The starting design is a 93-residue helical minibinder, and it has no well-defined place to sit on its target, a CopC domain-containing protein from Rhodobacterales. All structures here are computed, and every verdict on binding is a prediction from a modelled interface rather than a measurement.

Target sequence: MKKIVTLILLAALPNFALAHSKATETTPADGTTVTIVPAEIGLNFSKDIRLTRIEMAHEEHGAVRLDLGDQARFAQKFKIPLPGNGAGTYVIEWRGLGEDGHAMQGAFTFTVE

Starting design: PLSYQEELEEARRFARRHPGVDPIVALSAMLDWALNPGSISDEEFVENTREDAEEAYRDFLRHPERYSPEERAMVERLKRLLEQALEERRRRQ

Here is the predicted structure of the unmutated complex.
């Protein structure tokens, strides 16, 4: 456990600094490889957060703002449709606000092969 | 007359009573940073927060019917306080 945690922390240090907001789980999990382009992505937080923006960048394409739909409210769990473009690396960036007014943001990546 | 910090605390109490009023939450976050620059040390994060607050306020202006008179008054008060705080901060640089 200590070896695995240390490796993950080193690889994700910049993201952890930006994601102090406790994005505790993502779907797909950050840094993983999957074999099918997911129809949606998931974000779970330890406390209620108001997501204000979520963007996806795939390979050399520029960032595209994803539609929050009626999920633009305080919640702990979000499921966002993903307009997939096939295999390759996806970078998801999100921004939000805590109930106490503090701004938060973070990112995660996954690869489709 | 309330201090900036007292105004911010009042706005936070108001936001807790009125969940989902995005412009109050977004403007409060930006005001908090303007009063305490060390609270956000990443320049990209600060710019993102500014963009989100500006967008929330613009959407508020386009859809005033979504808010009660009390909510609208709080949003406008926060907007003016933020403008004052940002101007003061700019002059010190």
């Amino acid at each position: 456990m200590k070896k695995i945690v240390t490796l993950i922390l080193l690889a994700a240090l910049p993201n952890f600094a930006l994601a102090h907001s406790k994005a505790t789980e993502t779907t797909p999990a950050d840094g993983t490889t999957v074999t099918i382009v997911p129809a949606e992505i998931g974000l779970n937080f330890s406390k209620d957060i108001r997501l204000t923006r979520i963007e996806m960048a795939h390979e050399e394409h520029g960032a595209v703002r994803l539609d929050l739909g009626d999920q633009a409210r305080f919640a702990q769990k979000f499921k966002i449709p993903l307009p997939g473009n096939g295999a390759g690396t996806y970078v998801i960036e999100w921004r939000g606000l805590g109930e106490d007014g503090h701004a938060m943001q973070g990112a995660f990546t996954f690869t489709v092969e | 007359p309330l201090s900036y910090q007292e105004e911010l605390e009042e706005a936070r109490r108001f936001a807790r009573r009125h969940p989902g009023v995005d412009p109050i939450v977004a403007l409060s976050a930006m005001l908090d940073w303007a009063l305490n620059p060390g609270s956000i040390s990443d320049e990209e994060f600060v710019e993102n927060t500014r963009e989100d607050a500006e967008e929330a306020y613009r959407d508020f202006l386009r859809h005033p019917e979504r808010y009660s008179p009390e909510e609208r008054a709080m949003v406008e008060r926060l907007k003016r306080l933020l403008e004052q705080a940002l101007e003061e901060r700019r002059r010190r640089q």

Each trial makes one or two substitutions in the incumbent, the best design so far. A substitution is carried forward only when its variant becomes the new incumbent.

## Trial 1: D42V

D42V is predicted to bind worse than the starting design. It replaces a negatively charged aspartate in a binder loop with a small, branched hydrophobic side chain. Neither version can be placed reliably on the target, so no particular contact explains the decline.

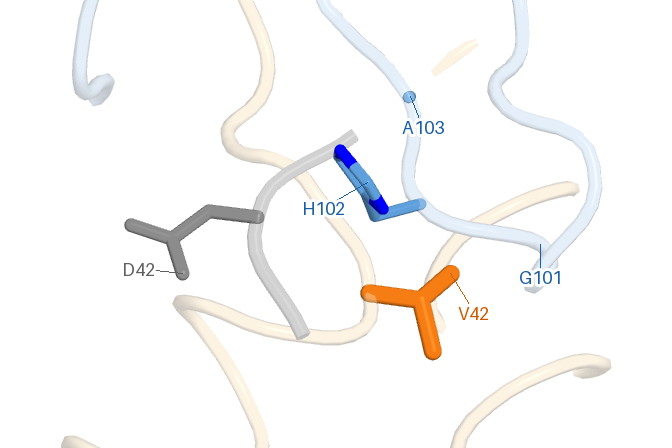
D42V near target Gly101, His102 and Ala103, with the old binder overlaid on the new pose, the old side chain gray, the new one orange and target residues blue. Throughout, dashed lines are the polar contacts of just the one model drawn; the description keeps to bonds found in a majority of the models.

## Trial 2: V25E

With V25E, in the binder's second helix, predicted binding is again worse. Glutamate is much harder to bury than valine because its charge favors water. That may matter here, but the binder's position is too uncertain to say, and Val25 stays.

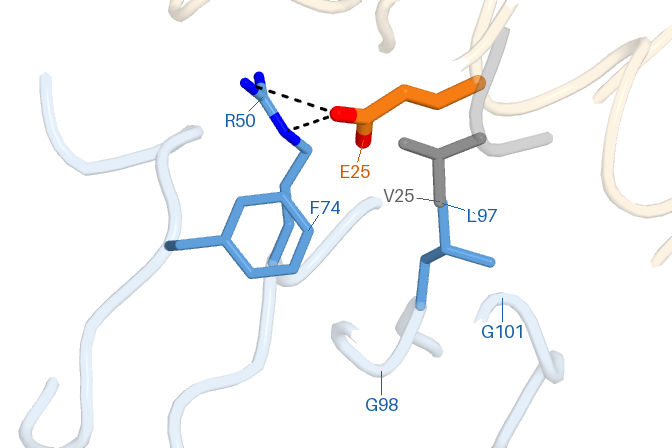
V25E with target Arg50, Phe74 and Leu97.

## Trial 3: D52L

D52L leaves predicted binding about the same. Leucine trades a charge on the binder's third helix for a nonpolar surface, yet the design still finds no definite seat on the target. The starting design remains the incumbent.

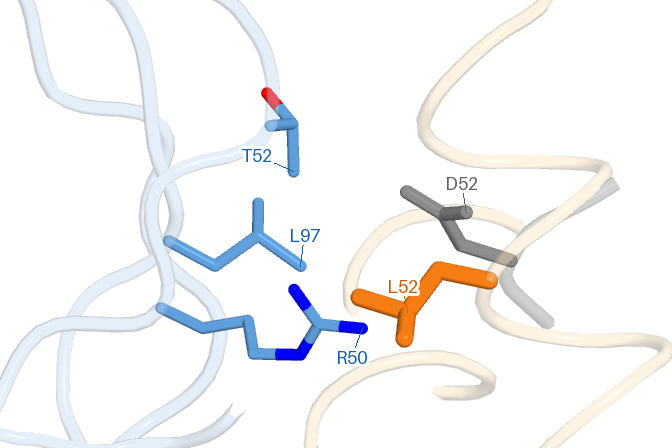
D52L beside target Arg50, Thr52 and Leu97, with the old binder overlaid on the new pose.

## Trial 4: F45K

The F45K variant is predicted to bind about as well as the incumbent. Exchanging an aromatic ring on the third helix for a flexible, positive lysine is a big chemical change, but with neither design clearly docked, there may be little interface to disturb. Phe45 is retained.

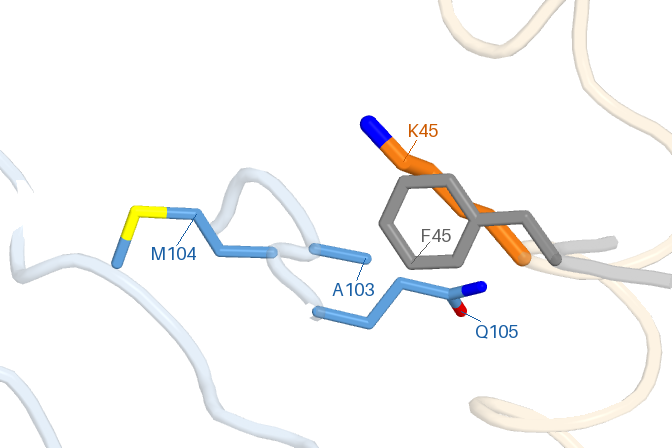
F45K alongside target Ala103, Met104 and Gln105.

## Trial 5: F45L and N48Q

Together, F45L and N48Q give a design predicted to bind worse. Both are mild changes to the third helix: leucine keeps position 45 hydrophobic, and glutamine extends the amide at 48 by one carbon. There are no dependable contacts to explain the result, and neither substitution is kept.

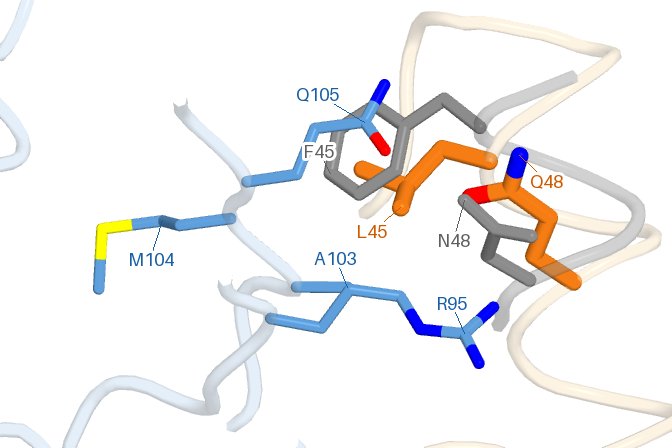
F45L and N48Q with target Arg95, Ala103, Met104 and Gln105.

## Trial 6: F45H and E55K

Pairing F45H with E55K makes no appreciable difference to predicted binding. The third helix receives a smaller, more polar ring at 45 and a charge reversal at 55. Placement on the target remains unresolved, and the starting design holds.

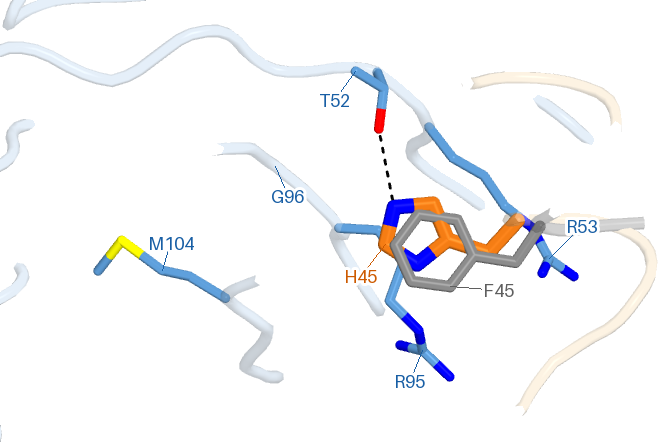
F45H near target Thr52, Arg53, Arg95 and Met104, with the old binder overlaid on the new pose.

## Trial 7: S28I and E44G

The variant carrying S28I and E44G is predicted to bind far better, and it becomes the incumbent. The binder now takes up a definite position against the target's strands and nearby loops. Ile28, on the second helix, rests against target Gly101, while Gly44, on the third, makes no consistent contact with the target.

Because glycine has no side chain, target Gly101 leaves a patch of backbone that isoleucine can plausibly cover better than a small, polar serine. Removing the binder's Glu44 could also help, by changing local charge or flexibility. The substitutions arrive together, so the gain belongs to the pair.

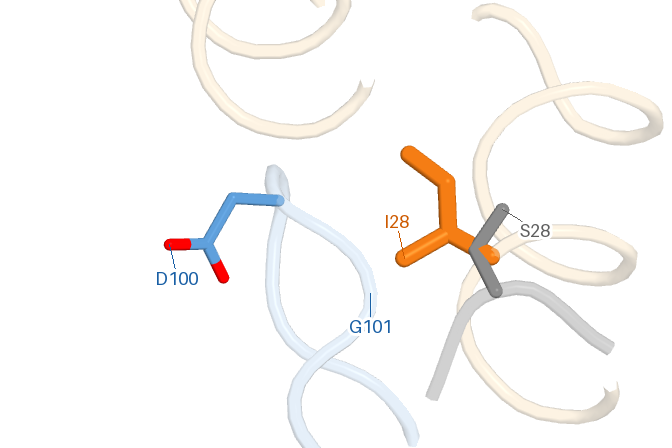
S28I next to target Asp100 and Gly101.

## Trial 8: R12Y and D22A

Combining R12Y and D22A makes predicted binding far worse. In the incumbent, Arg12 on the first helix hydrogen-bonds to the backbone of target Asp100 and lies against target His102. Asp22, on the second helix, forms a salt bridge with target Arg50.

Tyrosine cannot reproduce arginine's charged tip, alanine cannot make a salt bridge, and the variant loses its defined placement. Either loss could be responsible, or both.

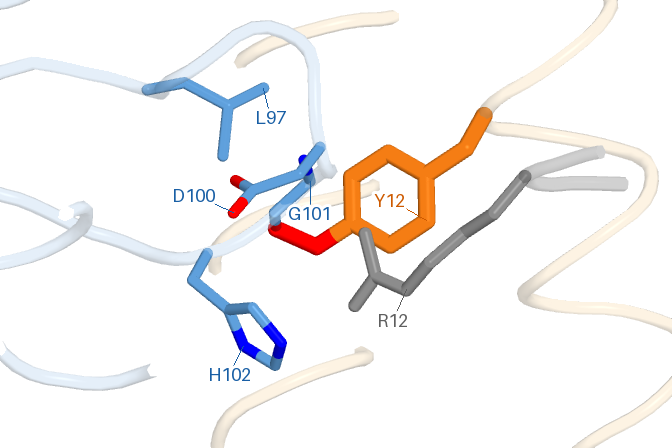
R12Y with target Leu97, Asp100, Gly101 and His102.

## Trial 9: A15I

A15I is predicted to bind far worse. Ala15, on the binder's first helix, only grazes the target loop residues Glu99 and Asp100, and with isoleucine there the binder no longer docks reliably. A likely reading is that a bulky, branched hydrophobic group fits poorly so close to this acidic loop.

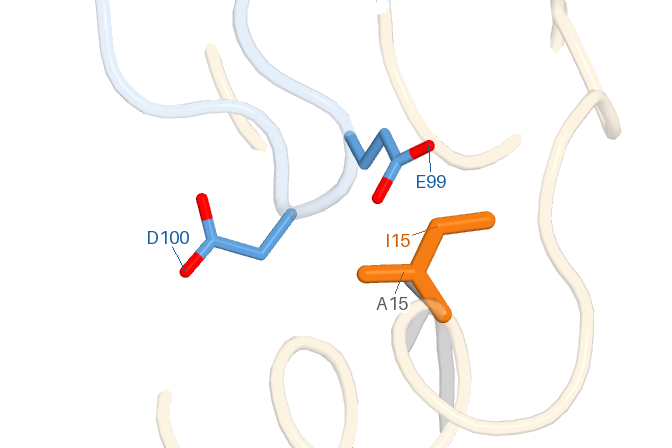
A15I near target Glu99 and Asp100, with the variant overlaid on the earlier design's pose.

## Trial 10: F45E

Predicted binding falls sharply with F45E. The incumbent's Phe45 lies across target Arg95, Ala103, Met104 and Gln105, whereas the glutamate variant has no settled position. A nearby arginine might seem to invite an acid, but this patch appears to favor a broad nonpolar face. Lysine and histidine were probably tolerated at 45 earlier because those designs had no established interface to lose.

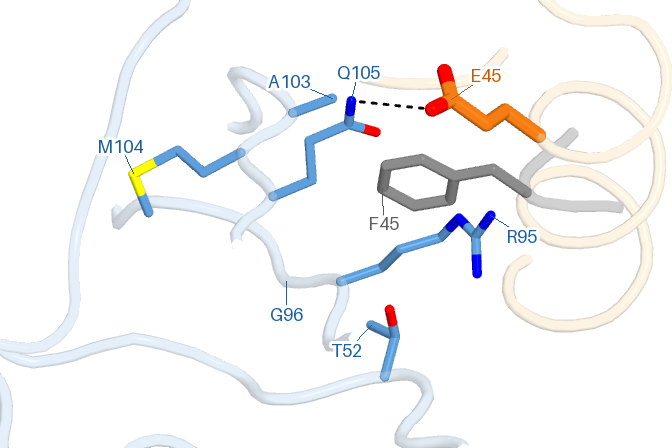
F45E among target Arg95, Gly96, Ala103, Met104 and Gln105.

## Trial 11: D22Y and I28Y

With D22Y and I28Y, both on the second helix, the design is predicted to bind far worse. Tyr22 gives up the salt bridge to target Arg50 and leans on target Thr52 instead, while Tyr28 reaches target Leu97 as well as Gly101. The binder also sits differently, which suggests that the larger rings do not fit the original arrangement. Their effects cannot be separated, and Asp22 and Ile28 both stay.

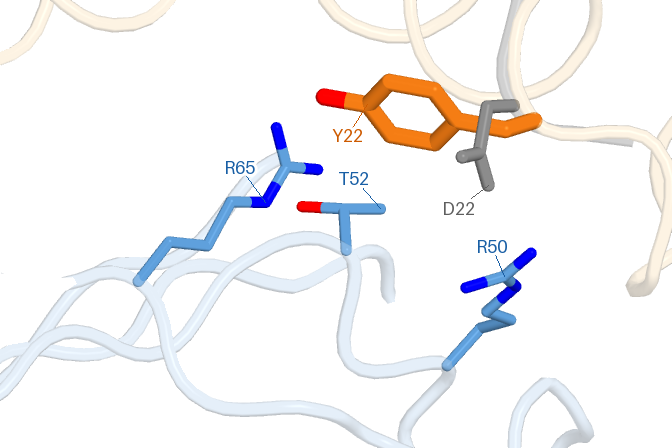
D22Y with target Arg50, Thr52 and Arg65, with the old binder overlaid on the new pose.

## Trial 12: G20A

G20A adds just a methyl group to a binder loop, and the variant is predicted to bind worse. Gly20 brushes target Phe74, but Ala20 keeps no regular contact. Farther away, the hydrogen bond from binder Asn48 to target Thr52 disappears. Glycine allows backbone shapes that alanine resists, so a change in the loop may be shifting the neighboring helices.

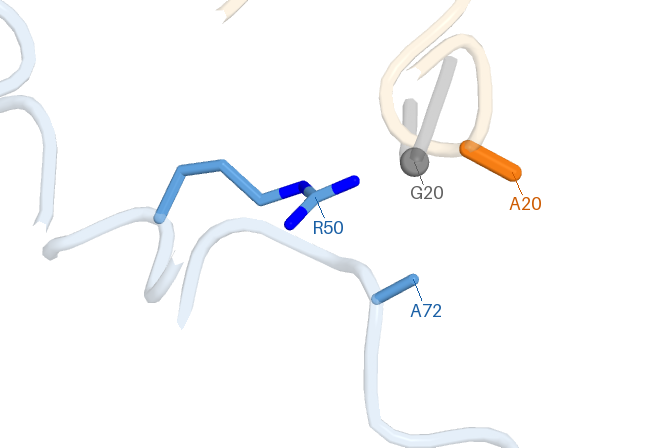
G20A with target Arg50 and Ala72, with the old binder overlaid on the new pose.

## Trial 13: N48D

N48D is predicted to bind far better, and it joins S28I and E44G in the incumbent. Asn48, on the third helix, hydrogen-bonds to target Thr52 and rests against target Arg53. Aspartate gives up that hydrogen bond, stays against Arg53 and forms salt bridges with target Arg53 and Arg95.

The two side chains are almost the same size and shape. The gain therefore most likely comes from placing a negative charge by the target's arginines without needing extra room.

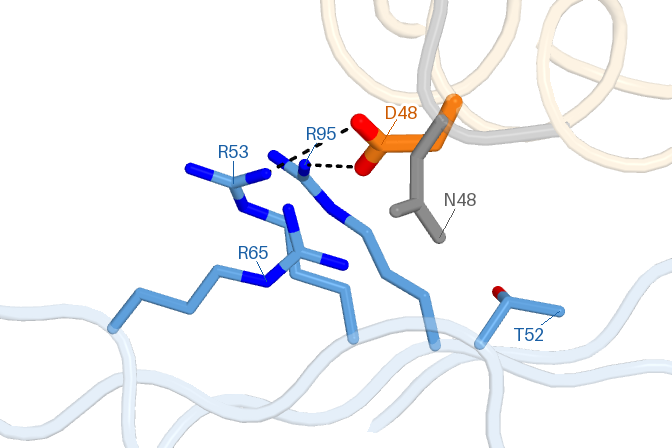
N48D with target Thr52, Arg53, Arg65 and Arg95.

## Trial 14: T49W

T49W, one position along the same helix, yields far worse predicted binding. Thr49 makes only glancing contact with target Leu97. Tryptophan presses against both Leu97 and Ala103 of the target, and binder Ile40 loses its own contact with Ala103. The large ring probably crowds the interface, a reminder that touching more of the target need not mean fitting it better.

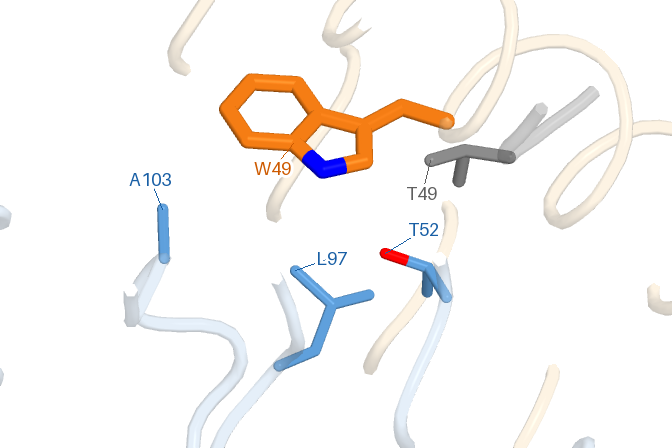
T49W beside target Thr52, Leu97 and Ala103.

## Trial 15: D52L

Made in the current incumbent, D52L is predicted to bind better and is carried forward. Binder Asp52 forms a salt bridge with target Arg50 and touches target Thr52. Leucine gives up both and nestles against Arg50 instead, perhaps using the nonpolar stretch of that long side chain while binder Asp22 continues to pair with its charge.

The contact between binder Ile40 and target Ala103 is lost here too, so that loss alone is unlikely to explain the T49W result. D52L itself has no clear effect in trial 3, presumably because leucine helps only once the binder is held in place.

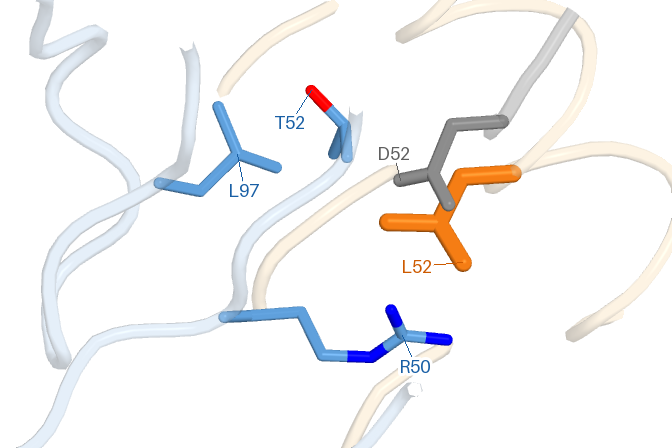
D52L with target Arg50, Thr52 and Leu97.

## Trial 16: G20W and A29Y

Introducing G20W and A29Y leaves the design predicted to bind far worse. In the loop, Trp20 lies against target Phe74 and hydrogen-bonds to the target's own Asp48. On the second helix, Tyr29 keeps alanine's contact with target Leu97 and extends to target Ala103.

These added contacts do not explain the drop. Strain from replacing the loop glycine would agree with G20A, but crowding at position 29 is also possible.

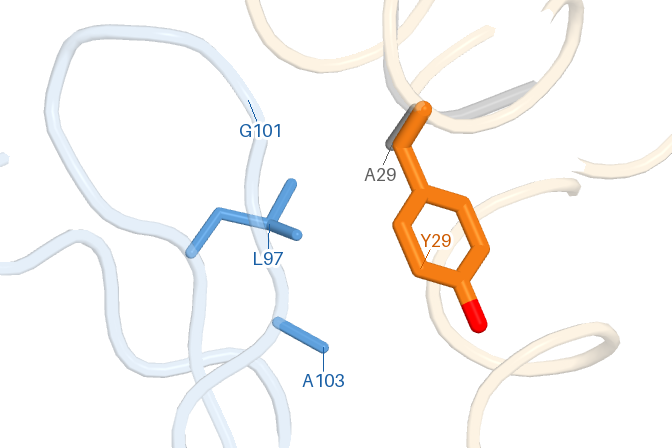
A29Y near target Leu97, Gly101 and Ala103.

## Trial 17: R12L and D48E

R12L with D48E is predicted to bind far worse, so the incumbent stands. Leucine cannot make Arg12's hydrogen bond to the backbone of target Asp100. Glutamate preserves the charge at binder position 48, but its extra length may misalign it with target Arg53 and Arg95. The variant has no reliable placement, and the cost cannot be assigned to either substitution alone.

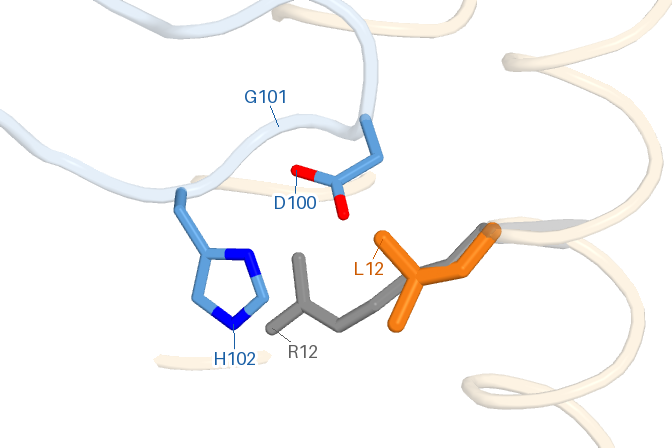
R12L near target Asp100, Gly101 and His102, with the variant overlaid on the earlier design's pose.

## What this target wants

The best design overall comes from trial 15. It carries S28I, E44G, N48D and D52L, has a confidently modelled interface, and is predicted to bind far better than the start.

Final design: PLSYQEELEEARRFARRHPGVDPIVALIAMLDWALNPGSISDEGFVEDTRELAEEAYRDFLRHPERYSPEERAMVERLKRLLEQALEERRRRQ

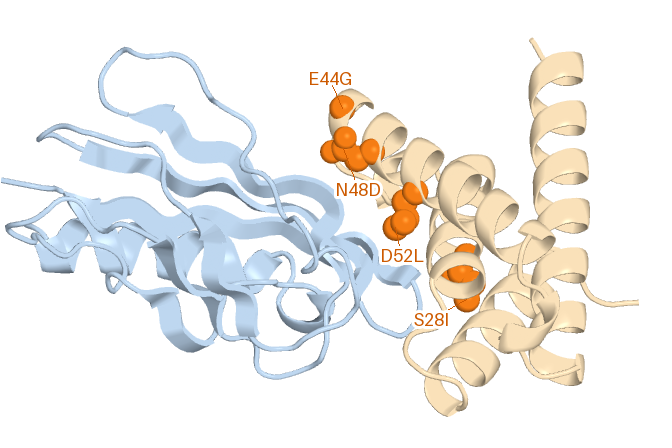
The whole final complex, with the target pale blue, the binder pale orange and side chains that differ from the start as orange spheres.

The predictions favor a closely fitted, largely nonpolar center. Binder Phe45 spreads its ring over target Arg95, Gly96, Ala103 and Met104, and Ile28, introduced alongside Gly44, covers target Gly101. The binder's compact Val25, Ala29 and Thr49 gather around target Leu97, with Val25 also meeting target Phe74.

Around that center, they favor well-placed complementary charges. The clearest case is a short acid at binder position 48, facing target Arg53 and Arg95. Binder Asp42 also pairs with Arg95, while its neighbor Ser41 hydrogen-bonds to target Gln105. Binder Arg12 and Arg16 engage target Asp100 through a backbone hydrogen bond and a salt bridge, respectively, though Arg16 and Ser41 are never varied. At target Arg50, an aspartate at binder position 22 with a leucine at 52 is preferred to acids at both.

The predictions disfavor an acid at binder position 45, added bulk at 15 or 49, and replacing Gly20. They also disfavor the paired substitutions that remove Arg12 or Asp22, or that put tyrosine at 28 or 29. On this surface, side chains that match the available space and charge are expected to do better than large ones that simply reach more of the target.